The target is a DUF2203 family protein from Acidimicrobiales: MDSIGDIENVGMIEARHAKVTSTDKTTNLDVPVTGDLTLDEMEAVLLDSAIELGLYFSRITVLGTKQYPGNRHWHLKQGPGQRGCLDVTYWPAGPLMWISMRNYEPAWVHAYGSRLGSELKRRFA

The starting binder is an antibody Fv: VH: QVQLVQSGAEVKKPGASVKVSCKASGYTSTFYEINWVRQAPGQGLEWIGVIYYVYGQIWLDQKFKDRVTITVDKSTSTAYMELSSLRSEDTAVYYCARSDQIQGALRYWGQGTLVTVSS VL: EIVLTQSPATLSLSPGERATLSCRASESVDDRDERLLNWFQQKPGQPPKLLIHAADNLESGVPSRFSGSGSGTDFTLTISSLEPEDFAVYFCQQYDDFVTTFGGGTKVEIK

The site on the target spans a helix bearing Glu43 and Leu47, a strand from Tyr56 to Ile60, the stretch from Lys77 to Asp87, and nearby Arg102 and Glu105. Numbering is sequential along each chain and follows no antibody scheme. Each step edits the template, meaning the best design so far. All structures and binding changes are computed predictions, not measurements.

Step 1. Would I regret ordering heavy-chain Ile102Gln + light-chain Arg32Trp, binding-wise?

Result: Probably; predicted binding gets worse. Light-chain Arg32 forms salt bridges with target Asp87 and Glu105, whereas tryptophan rests against target Asp24 and Arg102 in a shifted pose. Heavy-chain position 102 only grazes the target either way. Neither edit can be blamed alone.

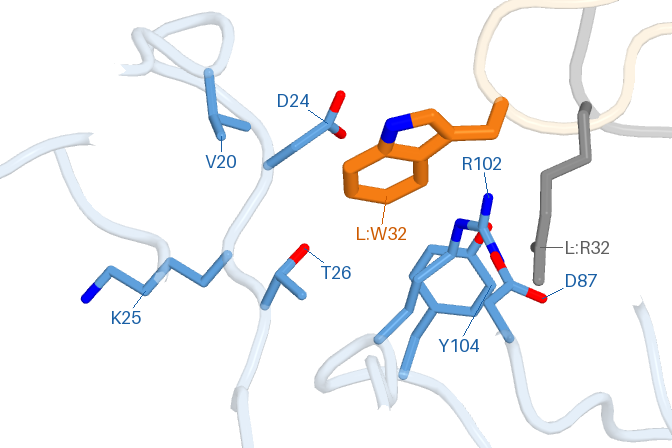
Light-chain Arg32Trp, with the old side chain gray, the new one orange, and target residues including Asp24, Asp87 and Arg102 blue. Dashes in these pictures mark polar contacts in a single prediction; the description keeps to bonds found in a majority of the models.

Step 2. Briefly: light-chain Asp96Tyr and binding?

Result: Improves it, in the model. The aspartate hardly reaches target Gly81. Tyrosine lies against target Arg83 and hydrogen-bonds to it, while its backbone bonds to target Lys77. The binder shifts, and light-chain Ser28 and Asp97 gain hydrogen bonds to the Arg83 loop. An aromatic ring suits arginine's flat charged group, which may explain the gain. This becomes the template.

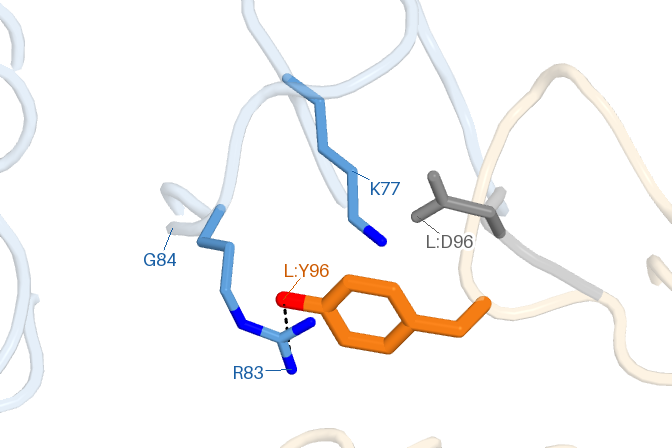
Light-chain Asp96Tyr with target Lys77, Arg83 and Gly84.

Step 3. Can I order heavy-chain Tyr55Thr + light-chain Asp30Leu without worrying about losing binding?

Result: Yes, binding is expected to hold steady. Threonine still touches target Leu47 but loses the tyrosine's packing and hydrogen bond with target Phe57. The light-chain edit gives up only a marginal contact with target Arg83. The tyrosine ring appears dispensable, and the template stays.

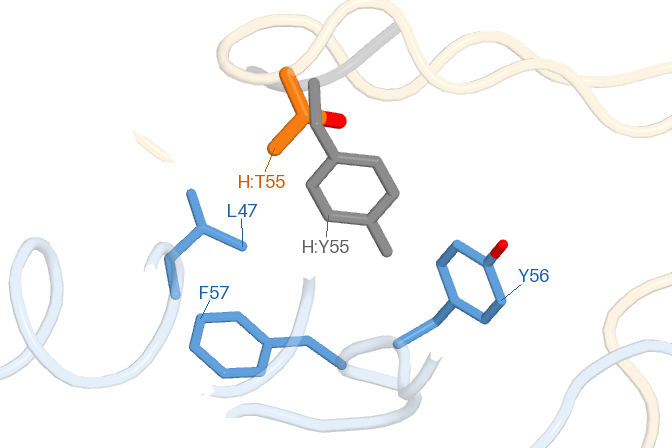
Heavy-chain Tyr55Thr with target Leu47, Tyr56 and Phe57.

Step 4. For heavy-chain Phe31Arg + Gln101Leu, which way does binding move, if at all?

Result: Upward: predicted binding improves. Arginine makes a salt bridge with target Glu43, where phenylalanine merely packed, although it sits near the like charge of target Arg72. Leucine turns a glancing contact into packing along target Phe57, Ser58 and Ile60, plus a backbone-to-backbone hydrogen bond with Ile60. Either edit could be responsible, and both enter the template.

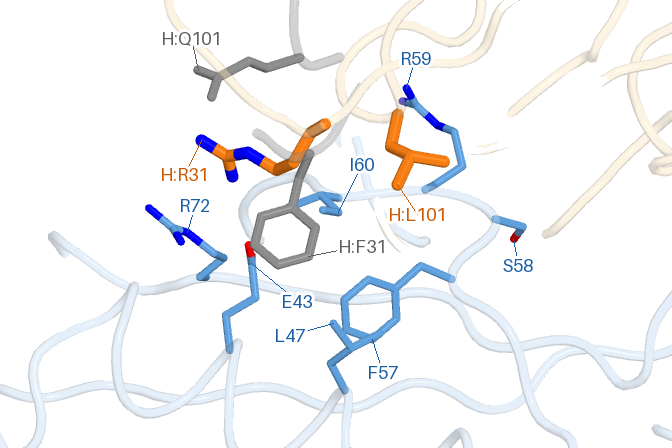
Heavy-chain Phe31Arg + Gln101Leu with target Glu43, Phe57, Ser58, Ile60 and Arg72.

Step 5. Is heavy-chain Tyr55Gln + Leu101Asn something I'd regret ordering?

Result: No, it improves modelled binding. Glutamine loses target Ile51 but hydrogen-bonds to the backbone of both target Leu55 and Phe57, where tyrosine bonded only to Phe57. Asparagine trades leucine's contacts for packing on target Arg59 and a side-chain bond to the target Ile60 backbone, while heavy-chain Ile102 settles onto the strand. Amides plausibly suit this exposed backbone. Both edits are kept.

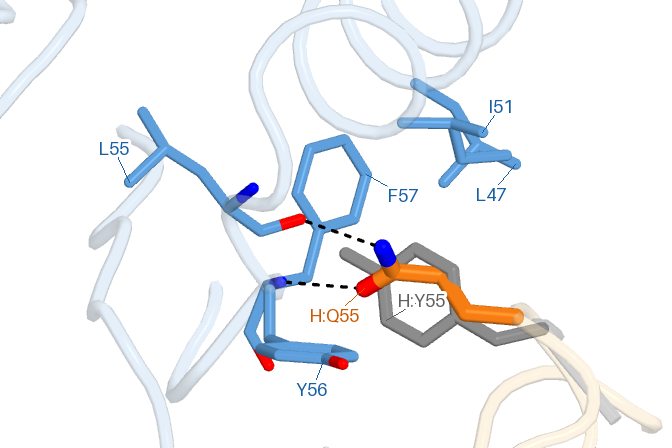
Heavy-chain Tyr55Gln with target Leu47, Ile51, Leu55, Tyr56 and Phe57.

Step 6. Briefly: heavy-chain Ile34Met + light-chain Phe98Pro and binding?

Result: Impairs it severely, by prediction. Light-chain Phe98 sits against target Tyr56, Lys77, Gly79 and Pro80, and proline reaches only the last two. The pose moves, breaking the strand hydrogen bonds of heavy-chain Asn101 and Ile102. Heavy-chain position 34 makes no lasting target contact, so proline is the likelier cause, though methionine could act indirectly.

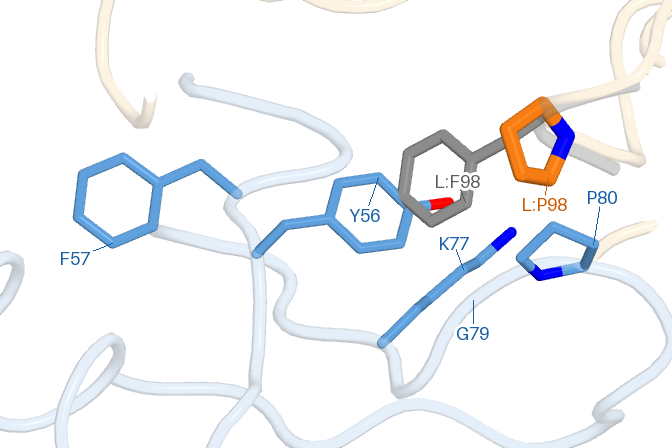
Light-chain Phe98Pro with target Tyr56, Lys77, Gly79 and Pro80.

Step 7. Can I order heavy-chain Ile102Ser + Gln103Thr without losing binding?

Result: Yes, predicted binding stays about level. Serine gives up isoleucine's packing on target Phe57, Ser58 and Ile60, but touches target Thr61 and still bonds to target Arg59 through its own backbone. Threonine loses glutamine's bond to target Ser58, whose backbone now bonds to heavy-chain Asn101. The exchanges seem to cancel, and the template stands.

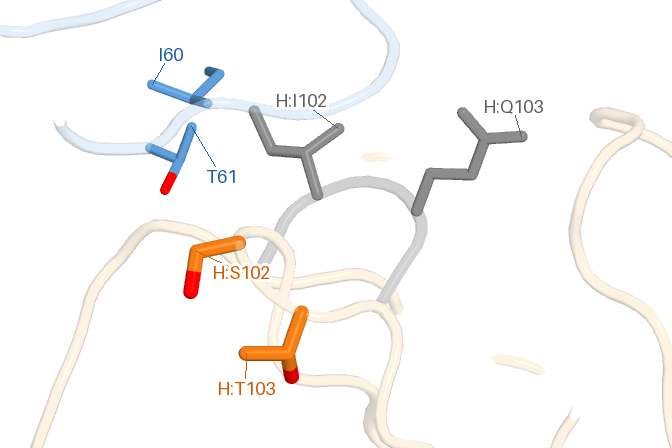
Heavy-chain Ile102Ser + Gln103Thr with target Ile60 and Thr61.

Step 8. For heavy-chain Ile102Ser + light-chain Phe98Pro, what is the direction of any change in binding?

Result: Downward: computed binding deteriorates sharply. Serine stays on the strand, bonding to the backbone of target Phe57. Proline keeps target Tyr56 this time but again loses Lys77. Since the serine is tolerated in step 7 and both proline variants fare badly, the likely cause is the missing aromatic ring or proline's constraint on the loop.

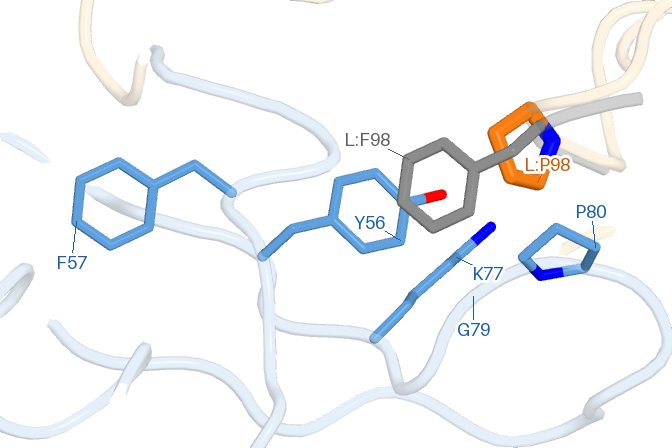
Light-chain Phe98Pro with target Tyr56, Phe57, Lys77, Gly79 and Pro80.

Step 9. Would I regret ordering heavy-chain Trp59Tyr + Asn101Thr?

Result: Probably; modelled binding weakens. Tryptophan spans target Tyr56 and Pro80, while the smaller tyrosine meets only Pro80. Threonine loses asparagine's packing on target Arg59 and its bond to the target Ile60 backbone. Shorter reach at either position could explain the decline.

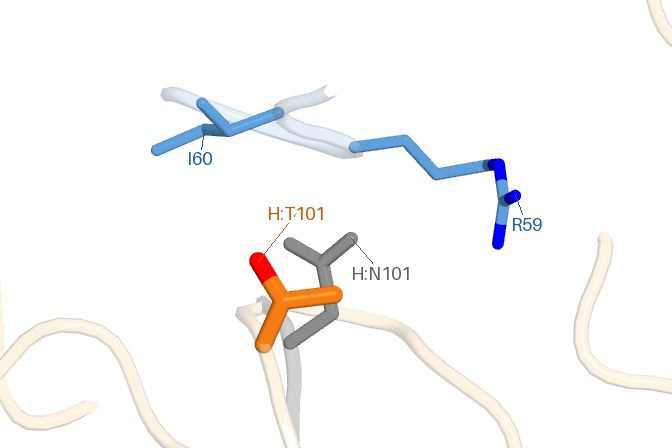
Heavy-chain Asn101Thr with target Arg59 and Ile60.

Step 10. Briefly: heavy-chain Val54Leu + light-chain Glu34Asp and binding?

Result: Essentially no predicted effect. Leucine keeps valine's contact with target Leu47 and adds Phe57. Aspartate, though shorter than glutamate, preserves the salt bridge with target Arg59. Both edits conserve the local chemistry, and neither is carried forward.

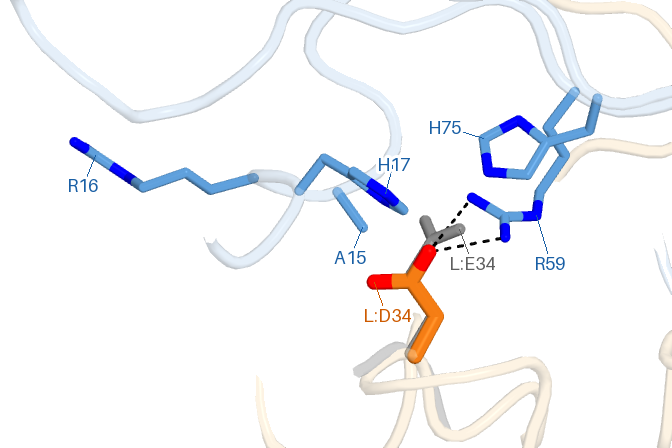
Light-chain Glu34Asp with target Arg16, His17, Arg59 and His75.

Step 11. Can I order heavy-chain Tyr52Gly + light-chain Leu36Ile without worrying about binding?

Result: No, binding is predicted to drop steeply. The edited residues' own contacts do not explain this: the tyrosine only brushes target Phe57, and leucine and isoleucine both touch target Arg59. However, the pose changes, and heavy-chain Asn101 and Ile102 lose strand contacts. The original side chains may help hold the binding loops in place.

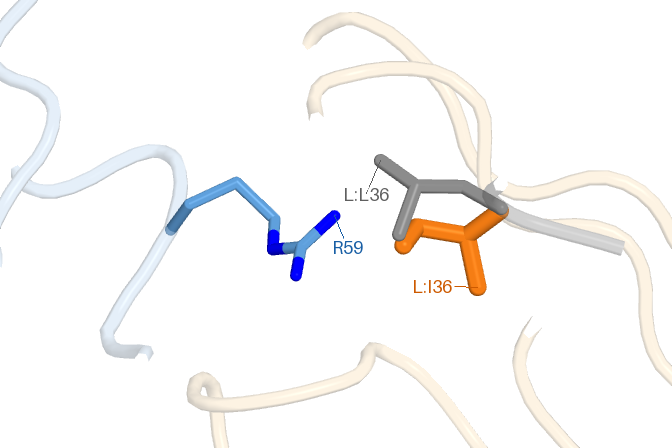
Light-chain Leu36Ile with target Arg59.

Step 12. For light-chain Arg32Gln, which way does binding move, if at all?

Result: No directional change is predicted. Arginine's salt bridges with target Asp87 and Glu105 give way to a hydrogen bond with Asp87. Relief of repulsion from target Arg102 may offset that loss. It also suggests that the missing salt bridges alone do not explain step 1. The template is unchanged.

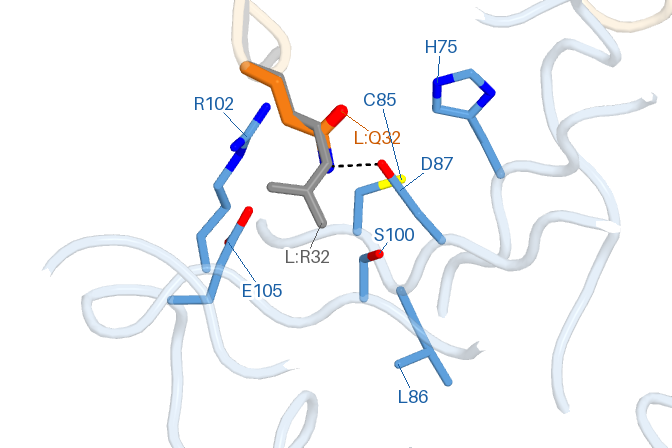
Light-chain Arg32Gln with target Cys85, Asp87, Arg102 and Glu105.

Step 13. Is light-chain Glu27Lys + Leu36Trp something I'd regret ordering?

Result: Probably; predicted binding gets much worse. Lysine removes glutamate's salt bridge with target Arg83. Tryptophan still touches target Arg59, but the binder moves and heavy-chain Asn101 and Ile102 lose their strand hydrogen bonds. Charge reversal, added bulk or both may be responsible.

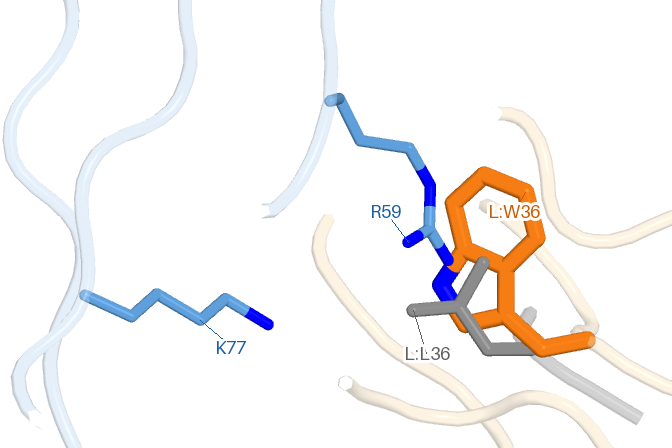
Light-chain Leu36Trp with target Arg59 and Lys77.

Step 14. Briefly: light-chain Glu34Asn and binding?

Result: Impairs it, in the model. The salt bridge with target Arg59 disappears, and asparagine instead touches target Val10 and bonds to the Gly11 backbone. Because the similarly sized aspartate is tolerated in step 10, negative charge appears to matter more here than length.

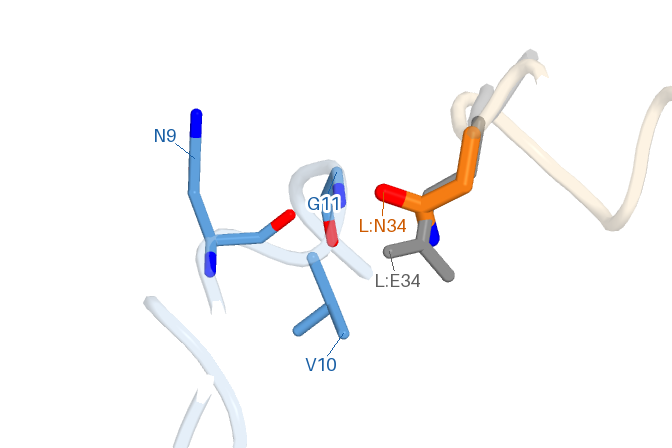
Light-chain Glu34Asn with target Asn9, Val10 and Gly11.

The best design is the template from step 5, which carries heavy-chain Phe31Arg + Tyr55Gln + Gln101Asn and light-chain Asp96Tyr. It is predicted to bind far better than the starting antibody, with a confidently modelled interface.

Its sequence is: VH: QVQLVQSGAEVKKPGASVKVSCKASGYTSTRYEINWVRQAPGQGLEWIGVIYYVQGQIWLDQKFKDRVTITVDKSTSTAYMELSSLRSEDTAVYYCARSDNIQGALRYWGQGTLVTVSS VL: EIVLTQSPATLSLSPGERATLSCRASESVDDRDERLLNWFQQKPGQPPKLLIHAADNLESGVPSRFSGSGSGTDFTLTISSLEPEDFAVYFCQQYYDFVTTFGGGTKVEIK

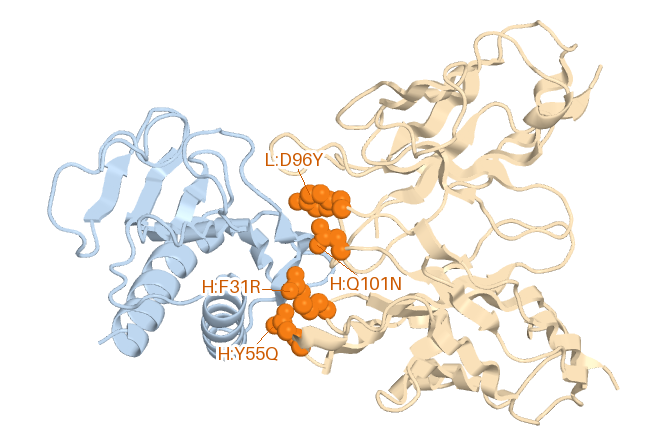
The final complex, with the target pale blue, the binder pale orange, and side chains that differ from the start as orange spheres.

The predictions favor a binder that hydrogen-bonds to the target backbone from Leu55 to Ile60, using amides at heavy-chain 55 and 101 and the backbone of heavy-chain 102. They favor aromatic side chains around target Tyr56, Pro80 and Arg83, supplied by heavy-chain Trp59 and light-chain Phe98 and Tyr96. They also favor matched charges: acids at light-chain 34 and 27 for target Arg59 and Arg83, and arginine at heavy-chain 31 for target Asp40 and Glu43. Of these preferences, only those at light-chain 96 and 34 rest on single edits.

The model tolerates glutamine at light-chain 32 and some variation at heavy-chain 54, 102 and 103. It disfavors proline at light-chain 98 and a neutral amide at light-chain 34. Paired edits also advise caution about shrinking heavy-chain Tyr52 or Trp59, reshaping light-chain Leu36, or reversing the charge of light-chain Glu27.